# Editing a nanobody against a Planctomycetota carrier domain-containing protein

The target is a carrier domain-containing protein from a Planctomycetota bacterium.

Target sequence: MSQAIPDVVYAALAAQLGIPAADLVRRQDDGLDRLGLDSHGLMRVLLDVERALGLPSLDLDDAALESPATLVAGVAAVARGP

Starting nanobody, numbered sequentially along the chain: QVQLVESGGGLVQAGGSLRLSCAASGSDISRNPMGWYRQAPGKQRELVAAIITRSTIRYADSVKGRFTLSRDNAKNTVYLQMNSLKPEDTAVYYCNVFTRGDYWGQGTQVTVSS

The predicted pose of the binder on its target:
């Protein structure tokens, strides 16, 4: 059973931040750094999302890594693939 | 599976430069996030520089403009060029690669004398 991309991303963020996924959805435009996600945690989130979605790697630029919303959009774009 | 070997550390005077290398074996790390961390005596380990994705490299504020992270995929190696070194950069520097597991090297000592 596959999960929707936003669900996967928010679950990974919630695990790293200790913040319920519903709260992160409400704060989806807040900077990831303001939510308390450092670069180490971000690398863990990306690995977890990559694994959950079965992707070979997530090649996201800095713009995609700004907020929960931009991260969801960036992951969705990679998952659509070629 | 992945083995990481850091090298390039040593003793250098303030204002000097060093280049650290992290050579990986056992797996191709060209698509994996990686970071350089450091730990000074009596302090917690801190992230210095990281390849978050192939398109995104980030630096700690304390080293921005002085340190440059790069990757040579043909050699399965990442480098940290450290310029304008300061005594506060003195630490053991560790390479870390994010794969299925969390792989760390054994560290390389950098000592910056005034």
């Amino acid at each position: 059973m596959s999960q929707a991309i936003p669900d996967v991303v928010y679950a990974a963020l919630a695990a790293q931040l200790g913040i319920p996924a519903a709260d992160l959805v409400r704060r989806q435009d807040d900077g990831l750094d303001r939510l308390g996600l450092d670069s180490h945690g971000l690398m863990r989130v990306l690995l977890d999302v990559e694994r959950a979605l079965g992707l070979p790697s997530l090649d996201l630029d800095d713009a995609a890594l700004e907020s929960p919303a931009t991260l969801v959009a960036g992951v969705a774009a990679v998952a659509r693939g070629p | 599976q992945v083995q990481l070997v850091e090298s390039g550390g040593g003793l250098v005077q303030a204002g000097g430069s060093l280049r650290l290398s992290c050579a990986a074996s056992g797996s191709d790390i060209s698509r994996n996030p990686m970071g350089w961390y450091r730990q000074a005596p009596g302090k917690q380990r801190e992230l210095v520089a990281a390849i978050i994705t192939r398109s995104t490299i980030r630096y700690a504020d304390s080293v921005k403009g002085r340190f440059t992270l790069s990757r040579d995929n043909a050699k399965n190696t990442v480098y940290l060029q450290m310029n304008s070194l300061k005594p506060e950069d003195t630490a053991v520097y560790y390479c870390n690669v994010f794969t299925r597991g969390d792989y760390w090297g054994q560290g390389t000592q950098v000592t910056v004398s005034s």

All structures and changes in binding described here are computed, not measured.

## CDR2 and the contacts around target M43

The first mutant, I51Q + F98A, is favored by the calculation and becomes the parent sequence. In the binder's CDR3, F98 lies against target H40, M43 and R44, whereas A98 keeps only M43. In CDR2, I51 grazes M43 and Q51 makes no lasting contact.

The surroundings shift too. Binder D102 gains a hydrogen bond to target H40, and the backbone of binder R100 gains one to target R44. The binder's Y37 moves its hydrogen bond to the H40 backbone, and its A50 loosens against M43. Removing the ring may let CDR3 settle into polar contacts, but neither edit can be credited alone.

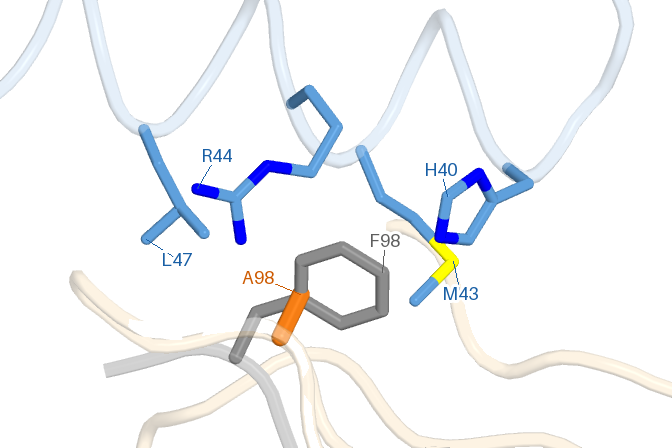
F98A beside target H40, M43, R44 and L47, with the old side chain in gray, the new one in orange and target residues in blue. In every panel, a dashed line is a polar contact in that particular model; some don't hold up in repeat predictions, and the text doesn't count them.

R58->K is strongly disfavored by the calculation. In the parent sequence, this CDR2 arginine forms a salt bridge with target D62 and a hydrogen bond to the backbone of target L65. With lysine, the nanobody can no longer be placed reliably. The charge is unchanged, so the likely loss is arginine's longer reach and its broad guanidinium group, which can serve two partners at once.

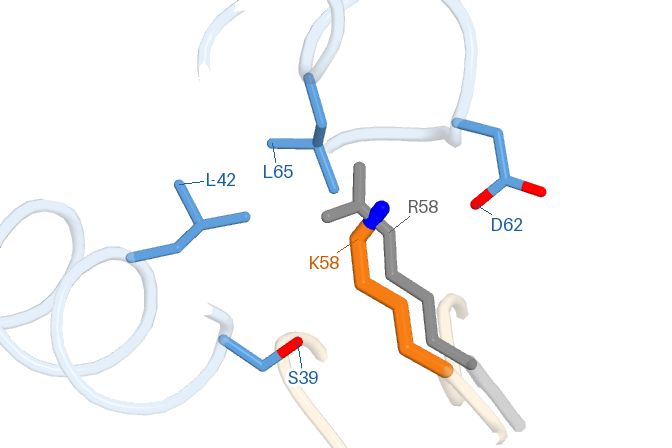
R58K with target S39, L42, D62 and L65.

The calculation also heavily disfavors P33->L + N96->S. Binder P33, in CDR1, rests on target M43, while N96 in CDR3 only brushes target H40 and M43. The mutant has no dependable binding mode. Leucine may be too bulky beside the methionine, although the edit at 96 could equally be responsible.

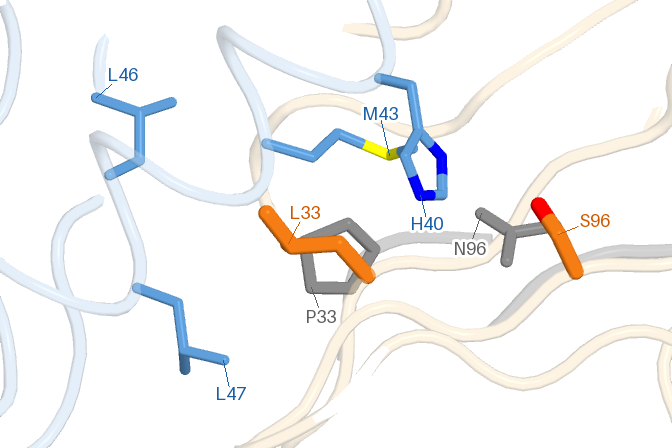
P33L and N96S near target H40, M43, L46 and L47.

T56->W is disfavored by a wide margin. The binder's CDR2 threonine hydrogen-bonds to the backbone of target L60 and D62 and sits against D62 and L65. Tryptophan leaves the placement uncertain, probably because a large indole cannot fit where a small side chain lies so close to the target's main chain.

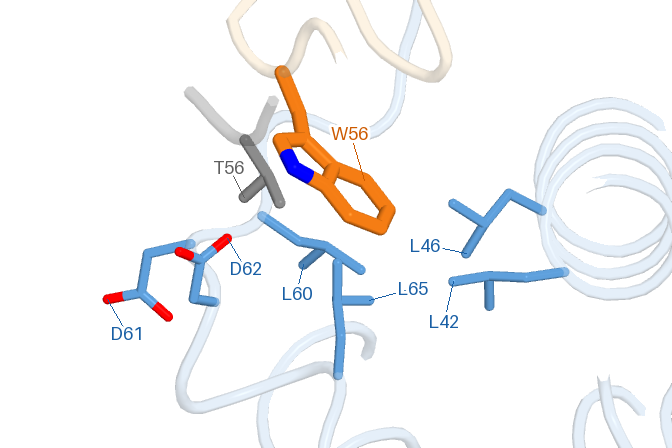
T56W among target L60, D61, D62 and L65.

R54->K makes no real difference to the calculation, so the parent sequence stays. Either side chain at this CDR2 position lies against target D59, and the mutant adds a contact between binder A98 and target L47. Unlike position 58, this site seems content with either long, positive residue next to its aspartate.

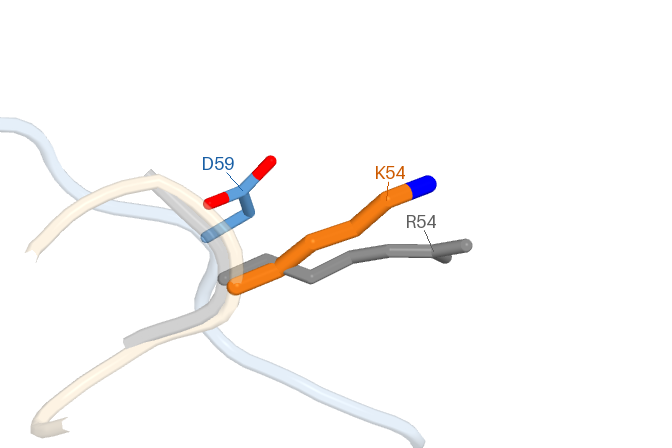
R54K next to target D59.

With A50->W, the result is sharply disfavored. Binder A50, at the start of CDR2, has only a light contact with target M43, and the tryptophan mutant yields no trustworthy complex. A light contact need not mean spare room: alanine may suit this spot because it lets the methionine come close.

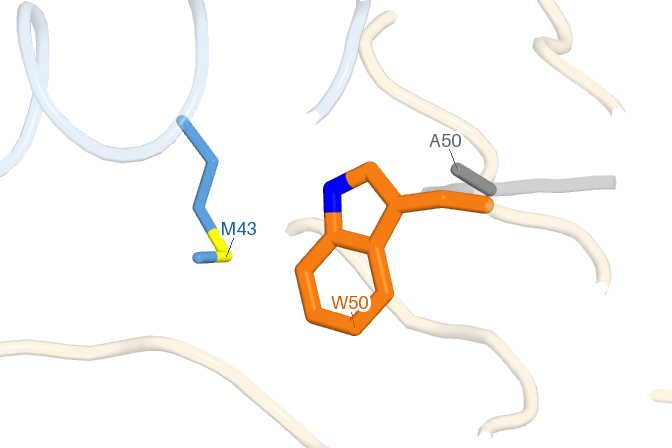
A50W beside target M43.

I52->N is strongly disfavored as well. This CDR2 isoleucine nestles against target S39, L42, M43 and L65, a mostly hydrophobic patch. Asparagine gives no reliable arrangement of the two proteins. It presumably covers the patch less well, and its amide would have to shed water with few hydrogen-bond partners in return.

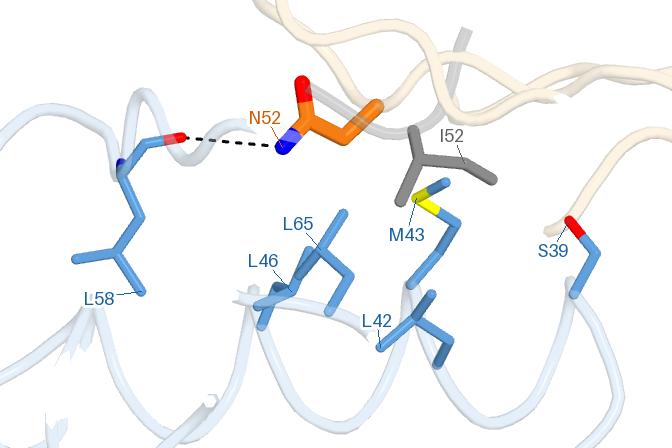
I52N against target S39, L42, M43 and L65.

The calculation firmly disfavors A50->M + T56->F, and cannot settle on how this mutant sits. The edits replace the alanine near target M43 and the threonine near target L60, D62 and L65 with much larger hydrophobic residues. Either could be at fault. Crowding is a reasonable guess, given the result with tryptophan at each position.

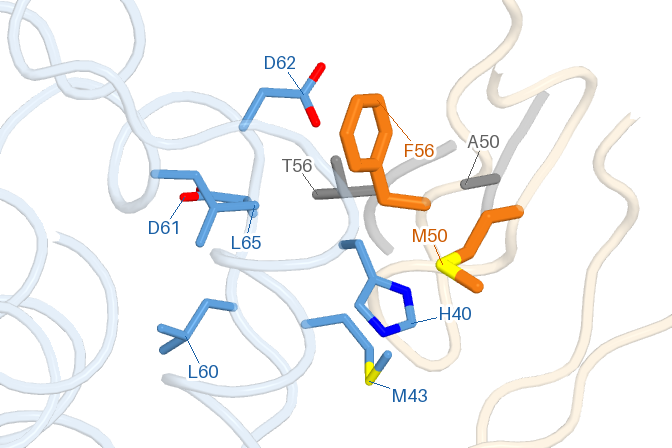
T56F and A50M with target H40, M43, L60, D62 and L65.

## The target's D59–D62 loop and its H40–R44 helix face

T53->I + T99->M is heavily disfavored, with no credible docking. In CDR2, binder T53 touches target L60 and hydrogen-bonds to its backbone. Isoleucine keeps the branched shape but adds bulk and lacks the hydroxyl. In CDR3, T99 bonds to target R44 through its own backbone, which methionine could in principle still do. That makes position 53 the likelier cause, though the pair does not prove it.

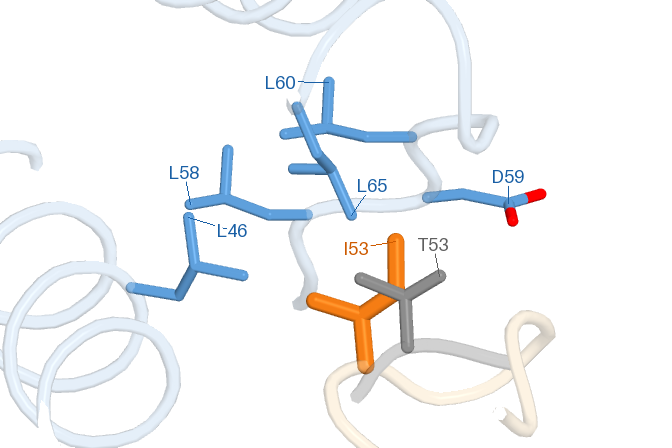
T53I near target L46, L58, D59, L60 and L65.

T99->S is neither favored nor disfavored, and is not carried forward. Binder S99 retains the backbone hydrogen bond to target R44, while framework Y37 loses its packing against target H40. A bond made by the main chain plausibly depends little on whether the side chain has a methyl group.

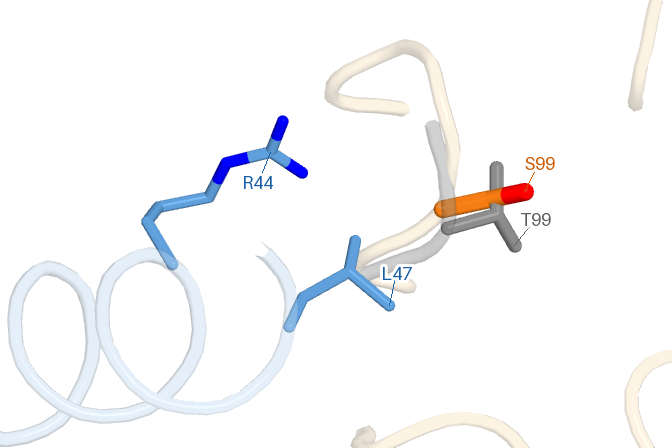
T99S beside target R44 and L47.

P33->S is favored by the calculation, and this mutant takes over as the parent sequence. Binder S33 rests on target M43 just as the proline does, so the contacts do not explain the gain. Serine may let CDR1 relax while staying small enough for the site, which would also fit the earlier result with leucine.

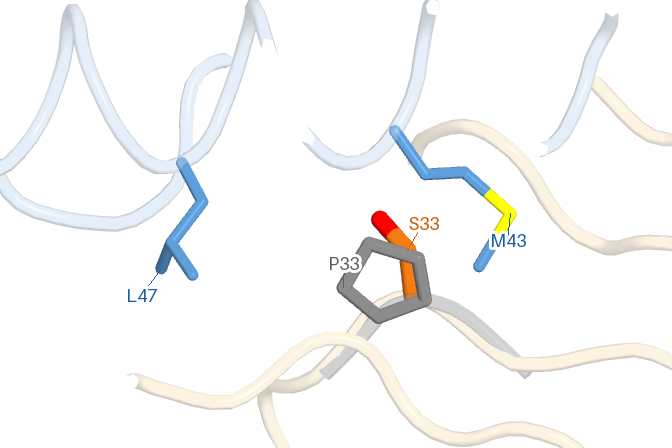
P33S with target M43 and L47.

For I52->L + T53->G, the calculation returns a strongly disfavored result. Binder I52 covers target L42, M43 and L65, and T53 lies along target D59 and L60 with its hydrogen bond to the L60 backbone. The mutant has no well-defined position on the target. Leucine stays hydrophobic but branches differently, and glycine removes a side chain and loosens the loop. Their effects cannot be separated.

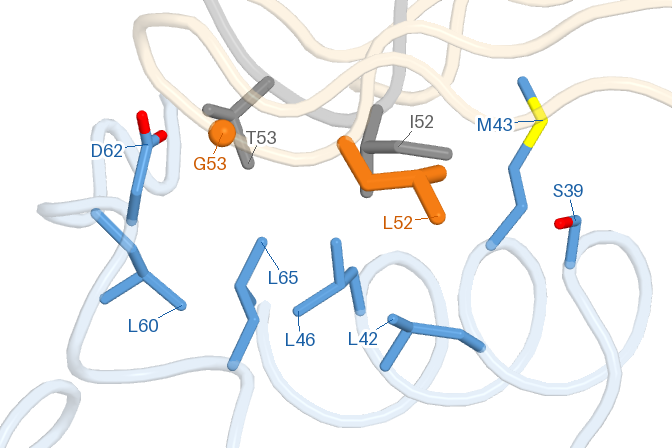
I52L and T53G with target L42, M43, L60 and L65.

D102->N is disfavored, and by a lot. The CDR3 aspartate hydrogen-bonds to target H40 and lies against target R44, while the asparagine mutant cannot be docked with any certainty. The two side chains are nearly the same shape, so the negative charge probably matters beside this histidine and arginine.

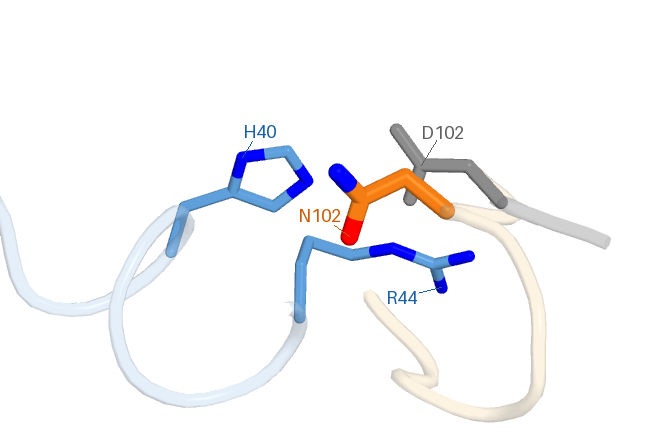
D102N, laid onto the parent sequence's pose, with target H40 and R44.

T53->S + D102->M is also strongly disfavored, and its modelled placement is unreliable. Serine trims the binder threonine that contacts target D59 and L60. Methionine removes the carboxylate that faces target H40 and R44. Losing that charge would echo the asparagine result, but this mutant cannot show how much each edit costs.

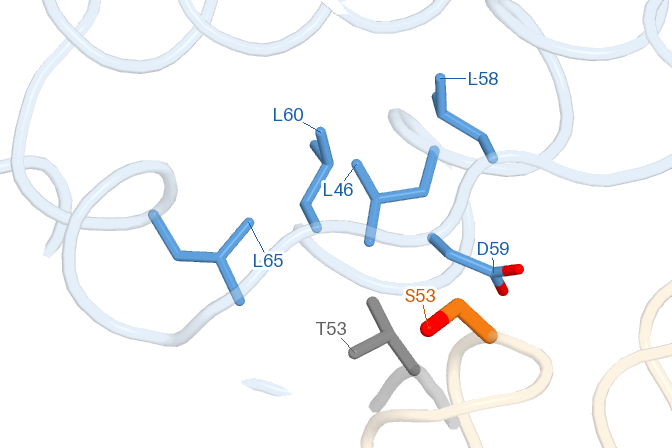
T53S near target L58, D59, L60 and L65.

The calculation is indifferent to T56->S + T99->L, so the parent sequence is kept. Binder T56 bonds to the backbone of target L60 and D62 and packs against D62 and L65, whereas S56 makes only a hydrogen bond to D62. Binder R58 loses its salt bridge to D62, and binder S55 gains contact with target D61.

L99 preserves the backbone bond to target R44, again suggesting a tolerant position. Since that salt bridge can go here at no net cost, it may not fully explain the R58->K result.

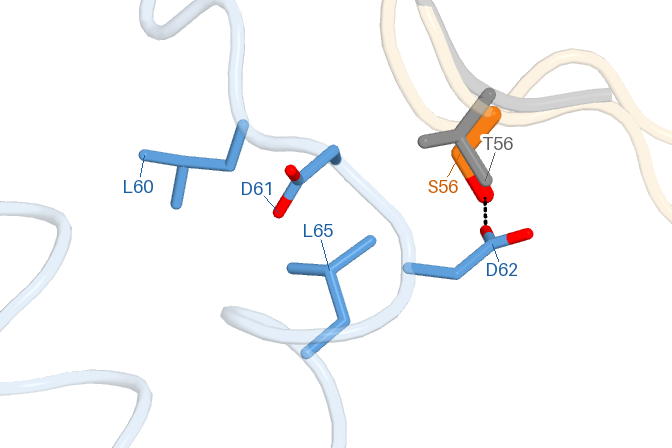
T56S with target L60, D61, D62 and L65.

T53->S on its own is heavily disfavored. Serine could still offer a hydroxyl to the backbone of target L60, yet no stable placement emerges. The missing methyl group may be needed to pack by target D59 and L60, or to hold the hydroxyl in position. This edit is therefore enough to account for the result of its pairing with D102->M.

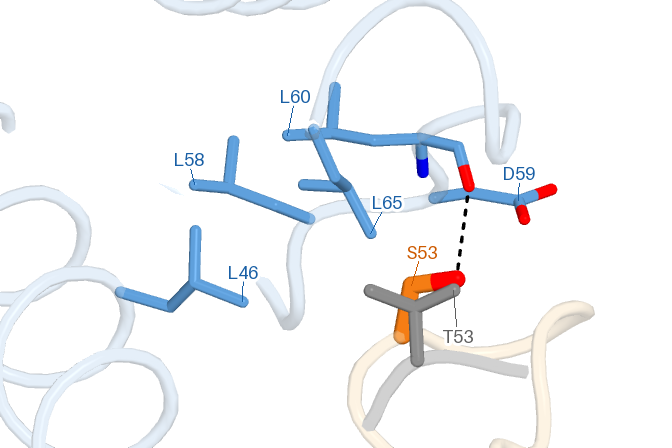
The single edit T53S among target L46, L58, D59, L60 and L65.

T56->V + G101->D is favored by the calculation and becomes the new parent sequence. Binder V56 gives up threonine's hydrogen bonds and instead lies against target D61, D62 and L65. Valine is almost the same size and shape, which suggests that fit matters more here than the hydroxyl.

In CDR3, G101 just grazes target R44, and D101 has no persistent contact. Its charge might help at a distance near the target's arginines, but the gain belongs to the two edits together.

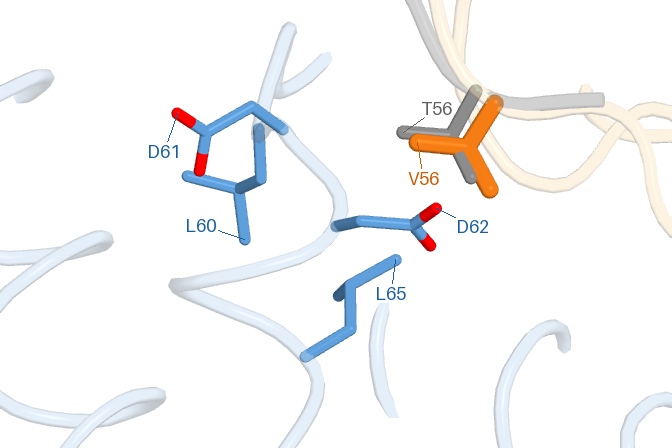
T56V against target L60, D61, D62 and L65.

## The target helix from S39 to R51

I52->E + A98->F is strongly disfavored by the calculation, even though it shows more contacts at both positions. Binder E52 still touches target L42 and M43, and now also lies against S39 and hydrogen-bonds to it. Where A98 only skims target M43, R44 and L47, F98 presses on H40, M43 and R44.

Binder T99 loses its backbone bond to R44. Binder R100 gains a backbone bond to target R51 and no longer holds its charge close to that arginine. Burying a carboxylate on a hydrophobic patch is probably costly, and the restored ring may displace CDR3. Either could outweigh the added contacts.

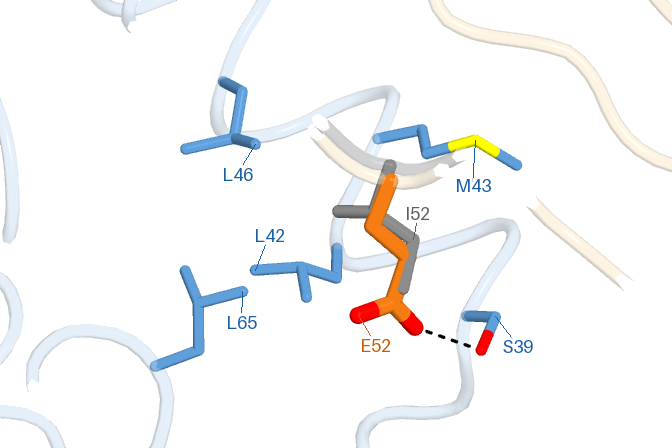
I52E with target S39, L42, M43, L46 and L65.

T99->S + D102->E comes out about level with the parent sequence and is not kept. Binder S99 lacks the backbone bond to target R44 and only brushes target L47 and R51. D102 is by now only lightly in touch with target H40 and R44, and E102 makes no regular contact. Binder R54 gains a backbone bond to target D59, while R100 stops packing against R51. Glutamate's tolerance fits a need for negative charge at 102, though the position may simply matter less in this parent sequence.

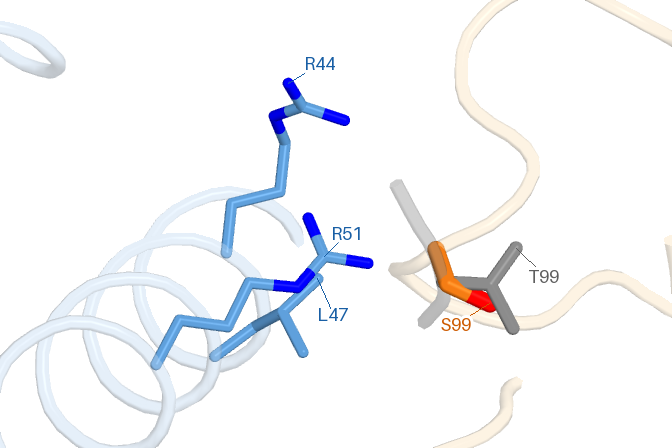
T99S near target R44, L47 and R51.

## The complex as a whole

The best design carries P33->S + I51->Q + T56->V + F98->A + G101->D. The calculation favors it strongly over the starting nanobody and predicts its interface with confidence.

Final sequence: QVQLVESGGGLVQAGGSLRLSCAASGSDISRNSMGWYRQAPGKQRELVAAQITRSVIRYADSVKGRFTLSRDNAKNTVYLQMNSLKPEDTAVYYCNVATRDDYWGQGTQVTVSS

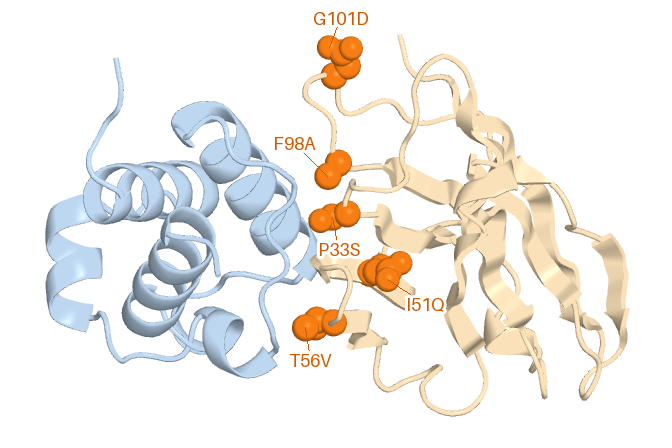
The whole final complex, with the target in pale blue, the binder in pale orange and the side chains that differ from the start as orange spheres.

## What this target wants from a binder

The predictions favor compact side chains around target M43. Binder S33 and A50 rest on it, and I52 covers both it and L42. Keep 33 and 50 small and 52 hydrophobic, preferably isoleucine. Alanine at 98 appears in the best design, although it is never tested alone. The binder's framework borders this patch, with Y37 hydrogen-bonding to target H40 and binder L47 lying against target S39.

Along the target's D59–D62 loop and L65, the predictions favor a closely fitted CDR2. They call for threonine at 53 to meet the L60 backbone, and for arginine at 58 opposite D62. Binder S55 hydrogen-bonds to D59, and the neighboring position 54 accepts arginine or lysine. Position 56 suits a small residue, with valine in the best design.

CDR3 looks more forgiving. Position 99 reaches target R44 through its backbone and tolerates serine or leucine, while the predictions favor keeping an acidic residue at 102. Binder R100 remains close to the like charge of target R51, and no mutant tests replacing it.

The edits to avoid, on these predictions, are bulky residues at 50 or 56, polar or charged ones at 52, and loss of the charge at 102. Even the mild-looking T53->S and R58->K are strongly disfavored, so chemical similarity is a poor guide at those two positions.